Client: The target is a bacterial ArsR family transcriptional regulator: MVSGNLPFVGTYGSLEAAGPVLDALGDPTRRVILETLRRGGPCSVSTLAGQVPVSRPAISQHLKVLGAVGLVRHESRGTRNIYRIHRTGLDELRDWLDQFWGDALEAYADHIRRTEDRTVPGRPDVRTEEERDEH

The starting minibinder is: SEEEEEVERFVEVVRRPASSLVASLRGRMGSSSVKSILRFFFLDLIDNVRRRFGSERKLEAVESIFESFLSSL

The predicted pose of the binder on its target:
């Protein structure tokens, strides 16, 4: 077992780990259901049926698929299940997505810092205090 | 202007990973599914750009890049 190494970028958020989540998102109706939950918050199948143009049984089956990959979860409340977005599936997808843009944004932020360092190191700023931001 | 030059540099920083993402998804799924995943990608990217930089110009640039990729699919 290897310990103390730098983060193994290719392992975290691999396509194999994110694959089932991506497959679940391949259906347009499931994507609409997720967006509806994102915008409106936790709700029942009946509420979703008022907002998504498919039958209640179809919505229930889509929610099972989304639940299986960790994109939604439900809790019983009386005679109804209340569904909400769940972080497990989104975290796996986000971890995979981070390999595409996270390093690029960090490099850009570093570039901005180097530009500021070149104008500041060892030289007094002759501007007023209001132009000197807290650093 | 200095802001315009900075935004153009930012655009190049974002466009390349977005292209890599599209290529990876095309090897796995059809165009409709790729578009759906790109929407999630860009929502996450927009949130990160807003939190890190807080620039409406950069956010507009990200949205423009996103629409360009969607149109190309």
């Amino acid at each position: 077992m290897v310990s103390g190494n730098l983060p193994f970028v290719g392992t975290y958020g691999s396509l194999e780990a994110a694959g089932p989540v991506l497959d679940a998102l391949g259906d347009p109706t499931r994507r609409v259901i997720l967006e509806t939950l994102r915008r409106g918050g936790p709700c029942s199948v009946s509420t979703l049926a008022g907002q998504v143009p498919v039958s209640r049984p179809a919505i229930s089956q889509h929610l099972k698929v989304l639940g299986a990959v960790g994109l939604v979860r439900h809790e019983s409340r009386g005679t109804r299940n209340i569904y909400r977005i769940h972080r497990t599936g989104l975290d796996e997808l986000r971890d995979w997505l981070d390999q595409f843009w996270g390093d690029a944004l960090e490099a850009y932020a570093d570039h901005i810092r180097r530009t500021e360092d070149r104008t500041v190191p060892g030289r007094p700023d002759v501007r007023t205090e209001e132009e000197r931001d807290e650093h | 202007s200095e802001e315009e030059e900075e935004v153009e540099r930012f655009v190049e920083v974002v466009r390349r990973p977005a292209s890599s993402l599209v290529a990876s998804l095309r090897g796995r799924m059809g165009s409709s599914s790729v578009k759906s995943i790109l929407r999630f990608f860009f929502l996450d990217l927009i949130d990160n750009v807003r939190r890190r930089f807080g620039s409406e110009r950069k956010l507009e640039a990200v949205e423009s890049i996103f629409e360009s990729f969607l149109s190309s699919l």

Consultant: All structures and binding outcomes here are computed predictions, not measurements.

Client: Does the binder mutant R28K show enhanced affinity over the starting sequence?

Consultant: No, predicted affinity is diminished. Binder Arg28 forms a salt bridge with target Asp23 and a hydrogen bond to the target's Gly19 backbone. With lysine, no reliable complex emerges, suggesting that arginine's reach and branched tip matter beyond its charge.

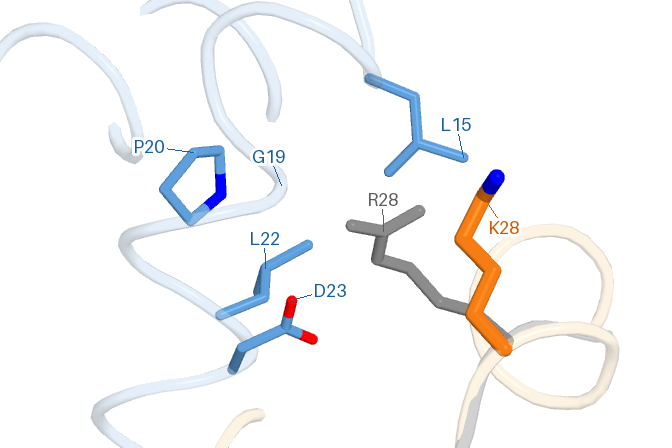
R28K near target Gly19 and Asp23, with the old side chain gray, the new orange and target residues blue. In every panel, a dashed line is a polar contact in that particular model; the discussion ignores those that don't recur across predictions.

Client: Would you keep S20Q/N48Q or drop it?

Consultant: Keep it; predicted binding improves, making this the parent sequence. Position 20 still touches target Phe100, while the longer Gln48 trades target Trp101 for Leu105. Extra reach may help, but neither mutation can be credited alone.

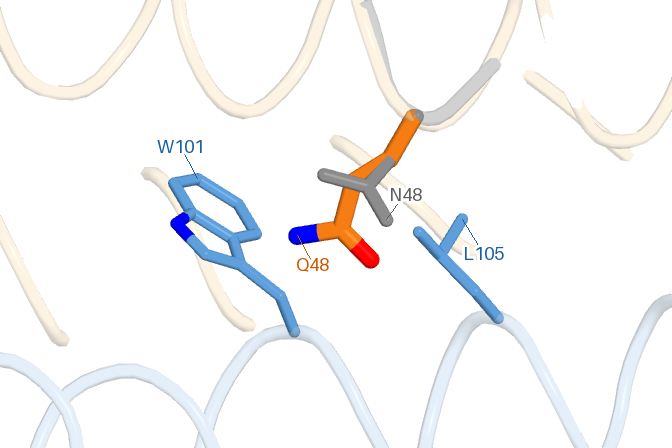
N48Q with target Trp101 and Leu105.

Client: Would V13F/L21F/R52Y help or hurt the interaction?

Consultant: Hurt, badly, in the prediction. In the parent sequence, Val13 meets target Ala104 and Tyr108, Leu21 meets target Trp96, Leu97 and Trp101, and Arg52 pairs with target Glu106. The mutant has no dependable placement, so crowding and the lost charge pair are only suspects.

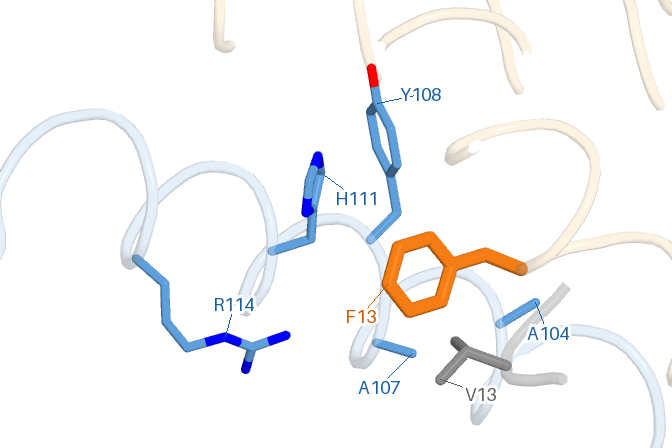
V13F with target Ala104, Ala107, Tyr108 and His111.

Client: If D44V were adopted, would it be worth keeping?

Consultant: Yes, predicted binding improves greatly, and it joins the parent sequence. Asp44, on the binder's second helix, only grazes target Trp101, whereas valine nestles against target Arg94, Leu97, Asp98 and Trp101. It probably both fills a nonpolar patch and removes repulsion from Asp98.

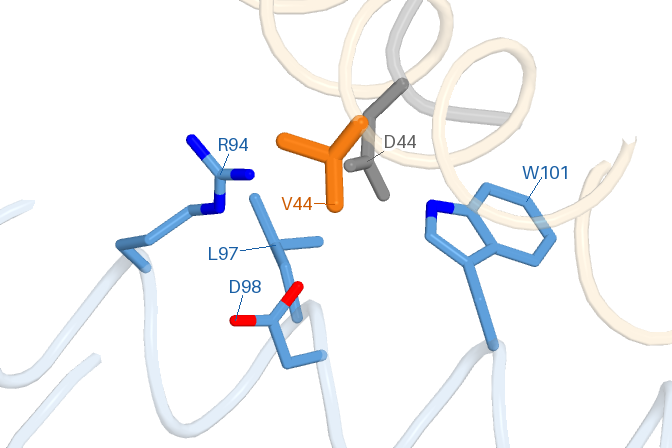
D44V with target Arg94, Leu97, Asp98 and Trp101.

Client: True or false: compared with the parent sequence, L45E changes binding very little.

Consultant: False; predicted binding deteriorates sharply, leaving no credible complex. Leu45 lies against target Trp101 and Leu105, where burying a charge is probably costly.

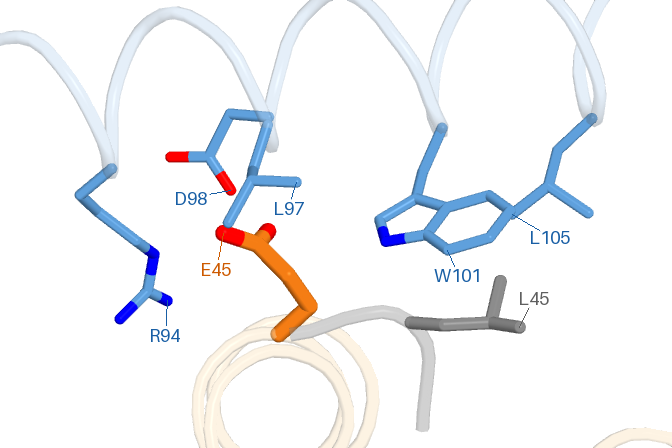
L45E with target Leu97, Trp101 and Leu105.

Client: Does S36G/L45M show enhanced affinity?

Consultant: No, it is predicted to be much diminished. Position 36 hardly reaches target Arg31 either way. Met45 keeps target Trp101 but swaps Leu105 for Leu97, and the binder shifts. Glycine may loosen the helix, or methionine may fit less well.

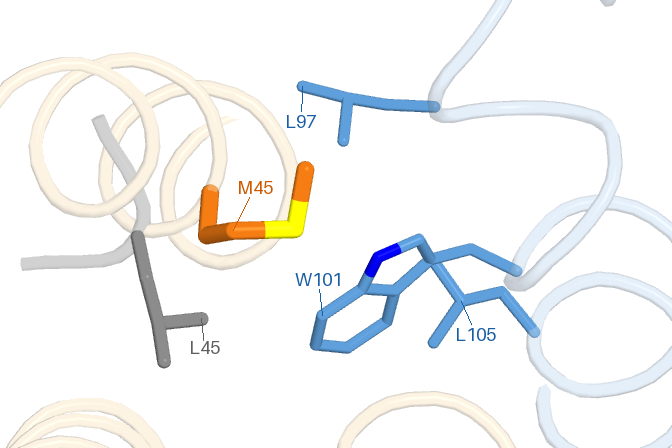
L45M with target Leu97, Trp101 and Leu105.

Client: Would you keep V44Y or drop it?

Consultant: Drop it; predicted binding suffers. Tyrosine retains target Arg94 and Leu97 and hydrogen-bonds to Asp98, but loses Trp101, as does a backbone hydrogen bond from binder Phe41. Compact valine seems to fit better.

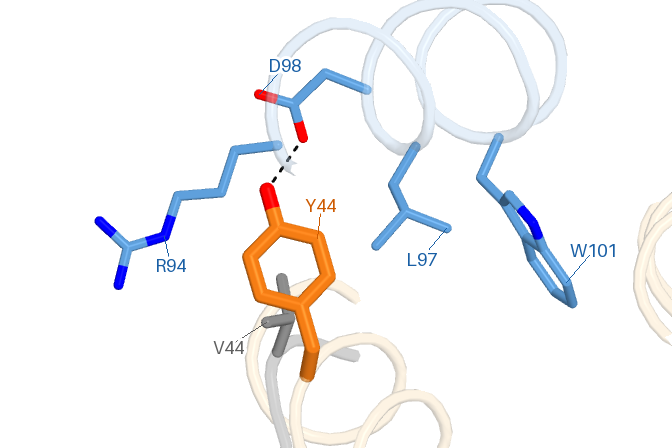
V44Y with target Arg94, Leu97, Asp98 and Trp101.

Client: Would A18I help or hurt?

Consultant: It is predicted to hurt. Both residues touch target Trp101, so the contacts don't explain the decline; space may be tight.

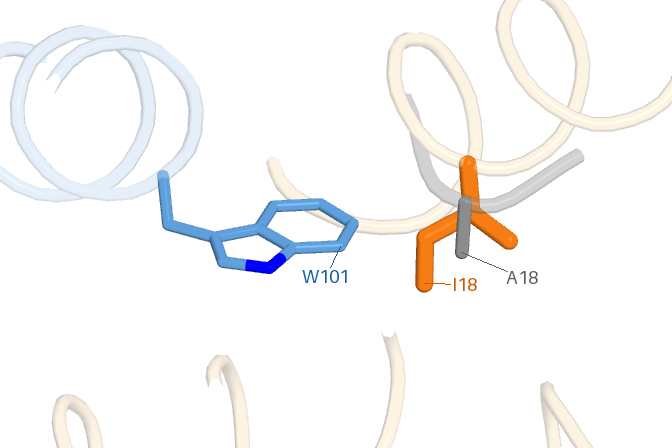
A18I with target Trp101.

Client: Would E6R/R9A/P17A be worth adopting?

Consultant: Yes, predicted binding improves, and all three enter the parent sequence. On the binder's first helix, Arg6 keeps target Tyr108 and Ile112 and adds a salt bridge to Glu116. Ala9 gives up target His111 for Tyr108, and Ala17 adds target Phe8 and Trp101 to its Phe100 contact. Charge matching and removing a helical proline could both contribute.

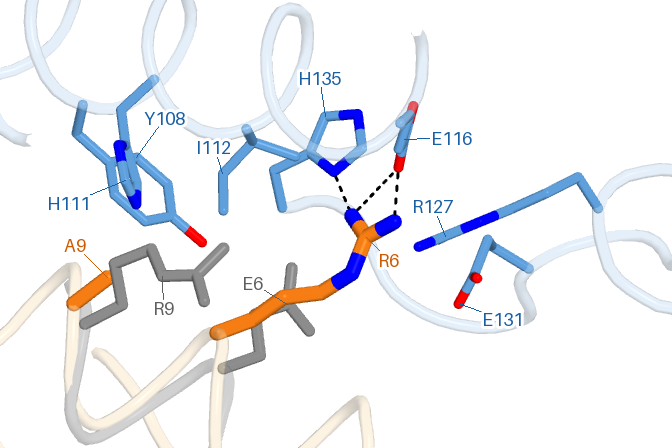
E6R/R9A with target Tyr108, His111, Ile112 and Glu116.

Client: True or false: V13Y/V14A/K58L changes binding very little.

Consultant: False; predicted binding deteriorates greatly, and the binder shifts. Tyr13 keeps target Ala104 but exchanges Leu6 and Tyr108 for Phe8. Position 14 remains marginal, and Leu58 keeps target Tyr108 but loses lysine's hydrogen bond to the target's His135 backbone. The blame cannot be apportioned.

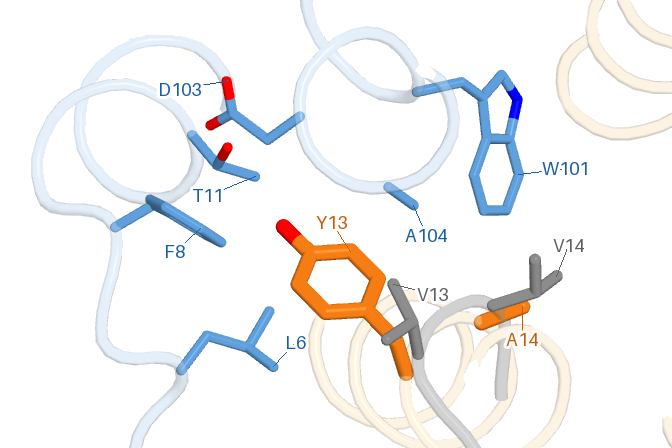
V13Y/V14A with target Leu6, Phe8, Trp101 and Ala104.

Client: Does I37M/V49I show enhanced affinity?

Consultant: No, predicted affinity is diminished. Position 37 still meets target Leu25, but Ile49 only brushes target Leu105, which valine sits against. Shape may matter more than added bulk.

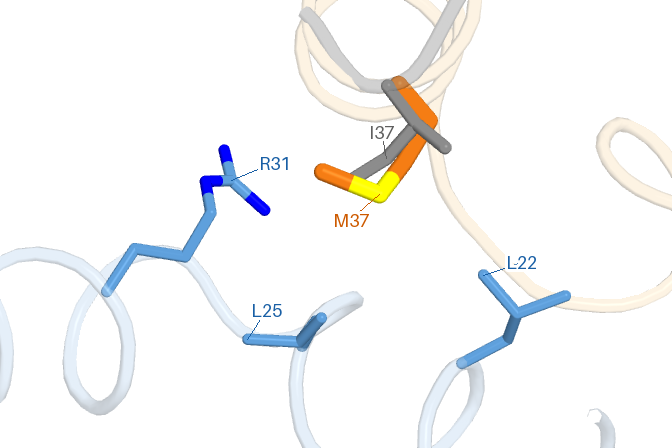
I37M with target Leu22, Leu25 and Arg31.

Client: Keep or drop V13Y/S24I?

Consultant: Keep it; predicted binding improves, so this becomes the parent sequence. Tyr13 leaves target Leu6 and Ala104 to lie along Ala107, Tyr108 and His111. Ile24 retains target Leu15 and adds Trp96, which binder Phe41 now reaches too. Broader nonpolar contact is the likely benefit, and tyrosine at 13 is evidently acceptable in this company.

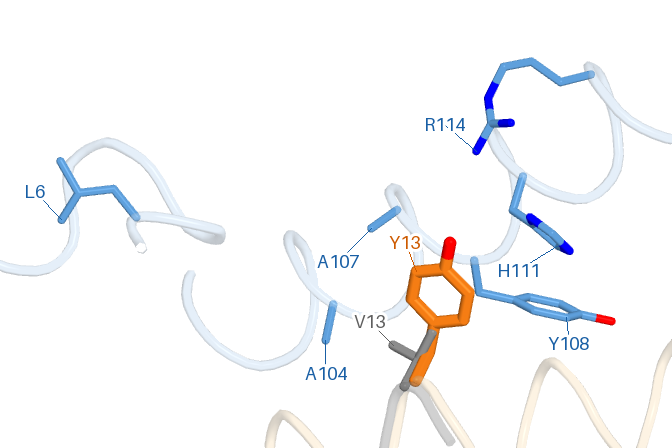
V13Y with target Ala107, Tyr108 and His111.

Client: Would R6Y/M29T/F53I help or hurt?

Consultant: Hurt severely, as modelled, with no trustworthy complex. It removes Arg6's salt bridge to target Glu116 and shrinks both Met29, against target Leu22 and Gly26, and Phe53, against target Leu105 and Tyr108. Any of these could matter.

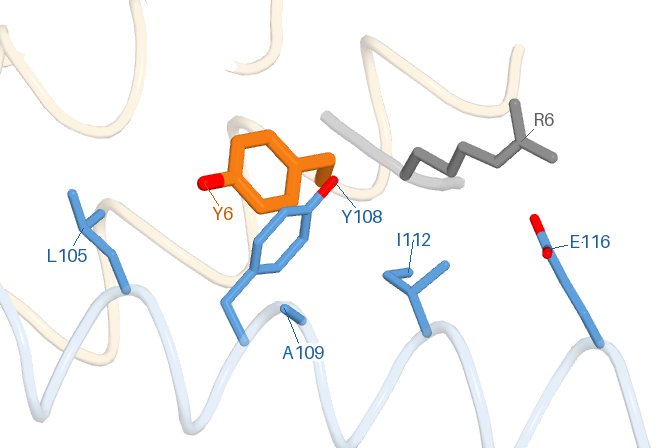
R6Y with target Tyr108, Ile112 and Glu116.

Client: Would Y13V/A18M/V44D be worth adopting?

Consultant: No, predicted binding declines. Val13 loses target Ala107 and His111, returning to Leu6 and Ala104, while Met18 presses more against target Trp101. Asp44 again puts negative charge beside target Asp98, a plausible culprit given the earlier D44V result.

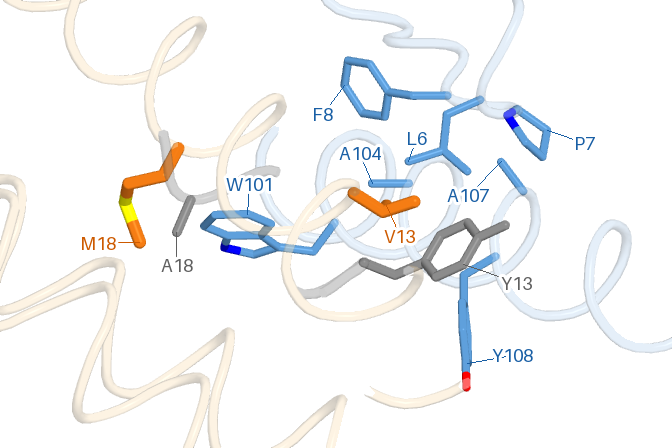
Y13V/A18M with target Leu6, Trp101, Ala104, Ala107 and Tyr108.

Client: True or false: Y13F changes binding very little.

Consultant: True, in the prediction. Phenylalanine meets the same target Ala107, Tyr108 and His111, so the hydroxyl appears dispensable. The parent sequence keeps tyrosine.

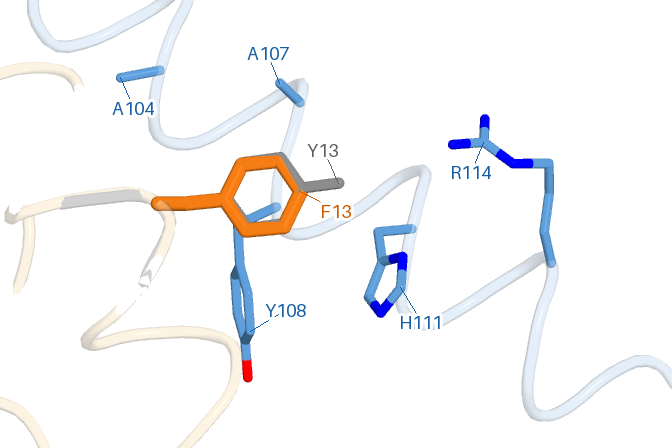
Y13F with target Ala107, Tyr108 and His111.

Client: Does F10Y/L25M/Q48M show enhanced affinity?

Consultant: No, computed affinity is diminished. Position 10 stays on target Tyr108, but Met25 loses leucine's hold on target Leu22. Met48 touches target Trp101 in place of glutamine's hydrogen bonds to Asp98. Either loss could contribute.

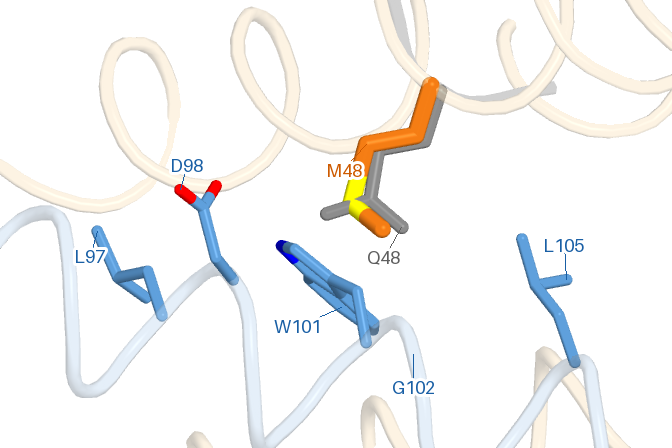
Q48M with target Asp98 and Trp101.

Client: Keep or drop I24F?

Consultant: Drop it; predicted binding suffers. The ring keeps target Leu15 but trades Trp96 for Leu22. Binder Arg28 and Met29 both lose Leu22, and Arg28 loses its hydrogen bond to target Gly19, so phenylalanine seems to displace its neighbours.

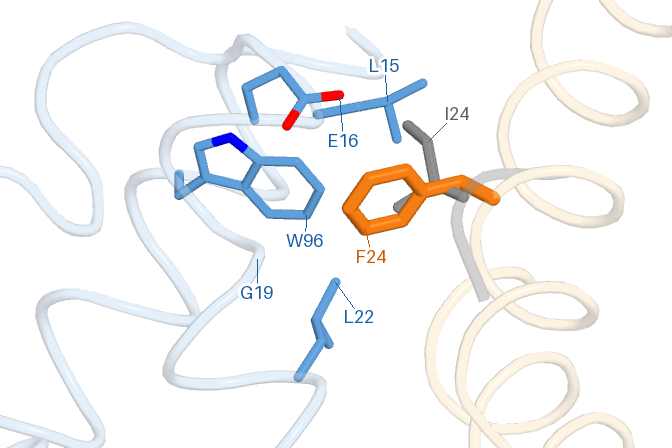
I24F with target Leu15, Gly19, Leu22 and Trp96.

Client: Would L21V/F40M/Q48Y help or hurt?

Consultant: Neither, really, by prediction, so the parent sequence stands. Val21 loses target Trp96, and Met40 leaves target Leu97, just skimming Leu93. Tyr48 exchanges hydrogen bonds to target Asp98 for contact with Gly102 and Leu105. Gains may offset losses.

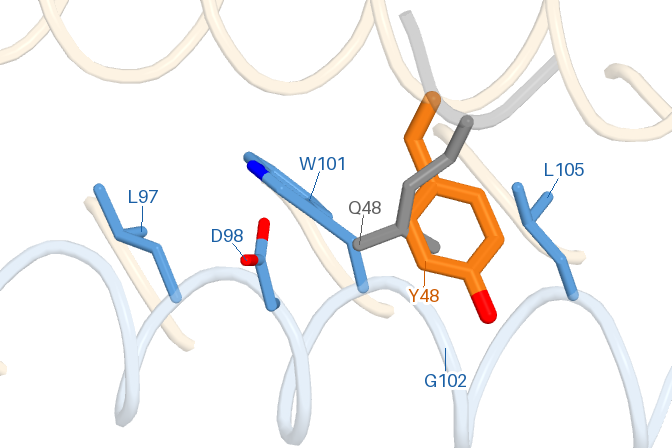
Q48Y with target Asp98, Gly102 and Leu105.

Client: Would L21N/R28T/K58V be worth adopting?

Consultant: No, predicted binding declines steeply, with no convincing complex. Polar asparagine replaces a leucine among target Trp96, Phe100 and Trp101, threonine cannot form Arg28's salt bridge to target Asp23, and valine shortens the side chain meeting target Tyr108. Their separate costs are unknown.

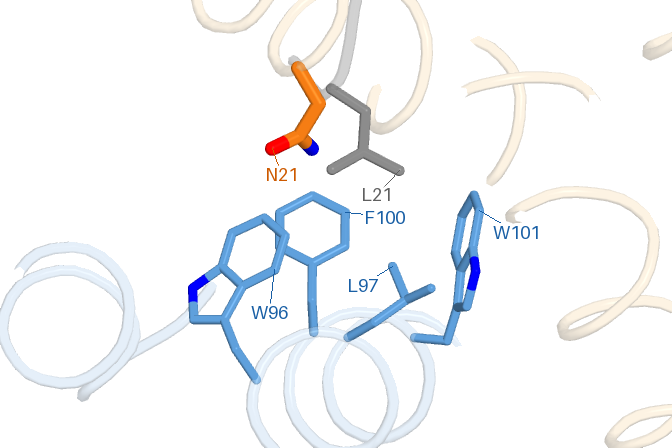
L21N with target Trp96, Leu97, Phe100 and Trp101.

Client: Which design is best overall?

Consultant: The one carrying E6R/R9A/V13Y/P17A/S20Q/S24I/D44V/N48Q, which has a confidently modelled interface and is predicted to bind far better than the start: SEEEERVEAFVEYVRRAASQLVAILRGRMGSSSVKSILRFFFLVLIDQVRRRFGSERKLEAVESIFESFLSSL

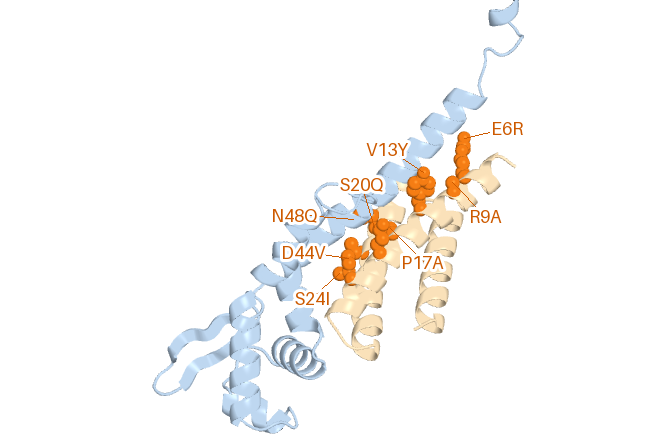
The final complex, with the target pale blue, the binder pale orange and mutated side chains as orange spheres.

Client: What does this target want from a binder?

Consultant: The predictions favor nonpolar coverage of the target's Trp96, Leu97, Phe100, Trp101, Leu105 and Tyr108, supplied by binder Leu21, Ile24, Phe41, Val44, Leu45 and Phe53. The clearest single gain is compact, uncharged valine at 44. Around that core, they favor Arg28 facing target Asp23 and an aromatic ring at 13 along target Tyr108 and His111. Arg6 facing target Glu116, alanines at 9 and 17, and glutamines at 20 and 48 are supported only in combinations.

They disfavor acidic residues at binder positions 44 and 45, lysine at 28, and extra bulk beyond Ala18, Ile24 or Val44, where a larger side chain seems to cost more in fit than it adds in contact.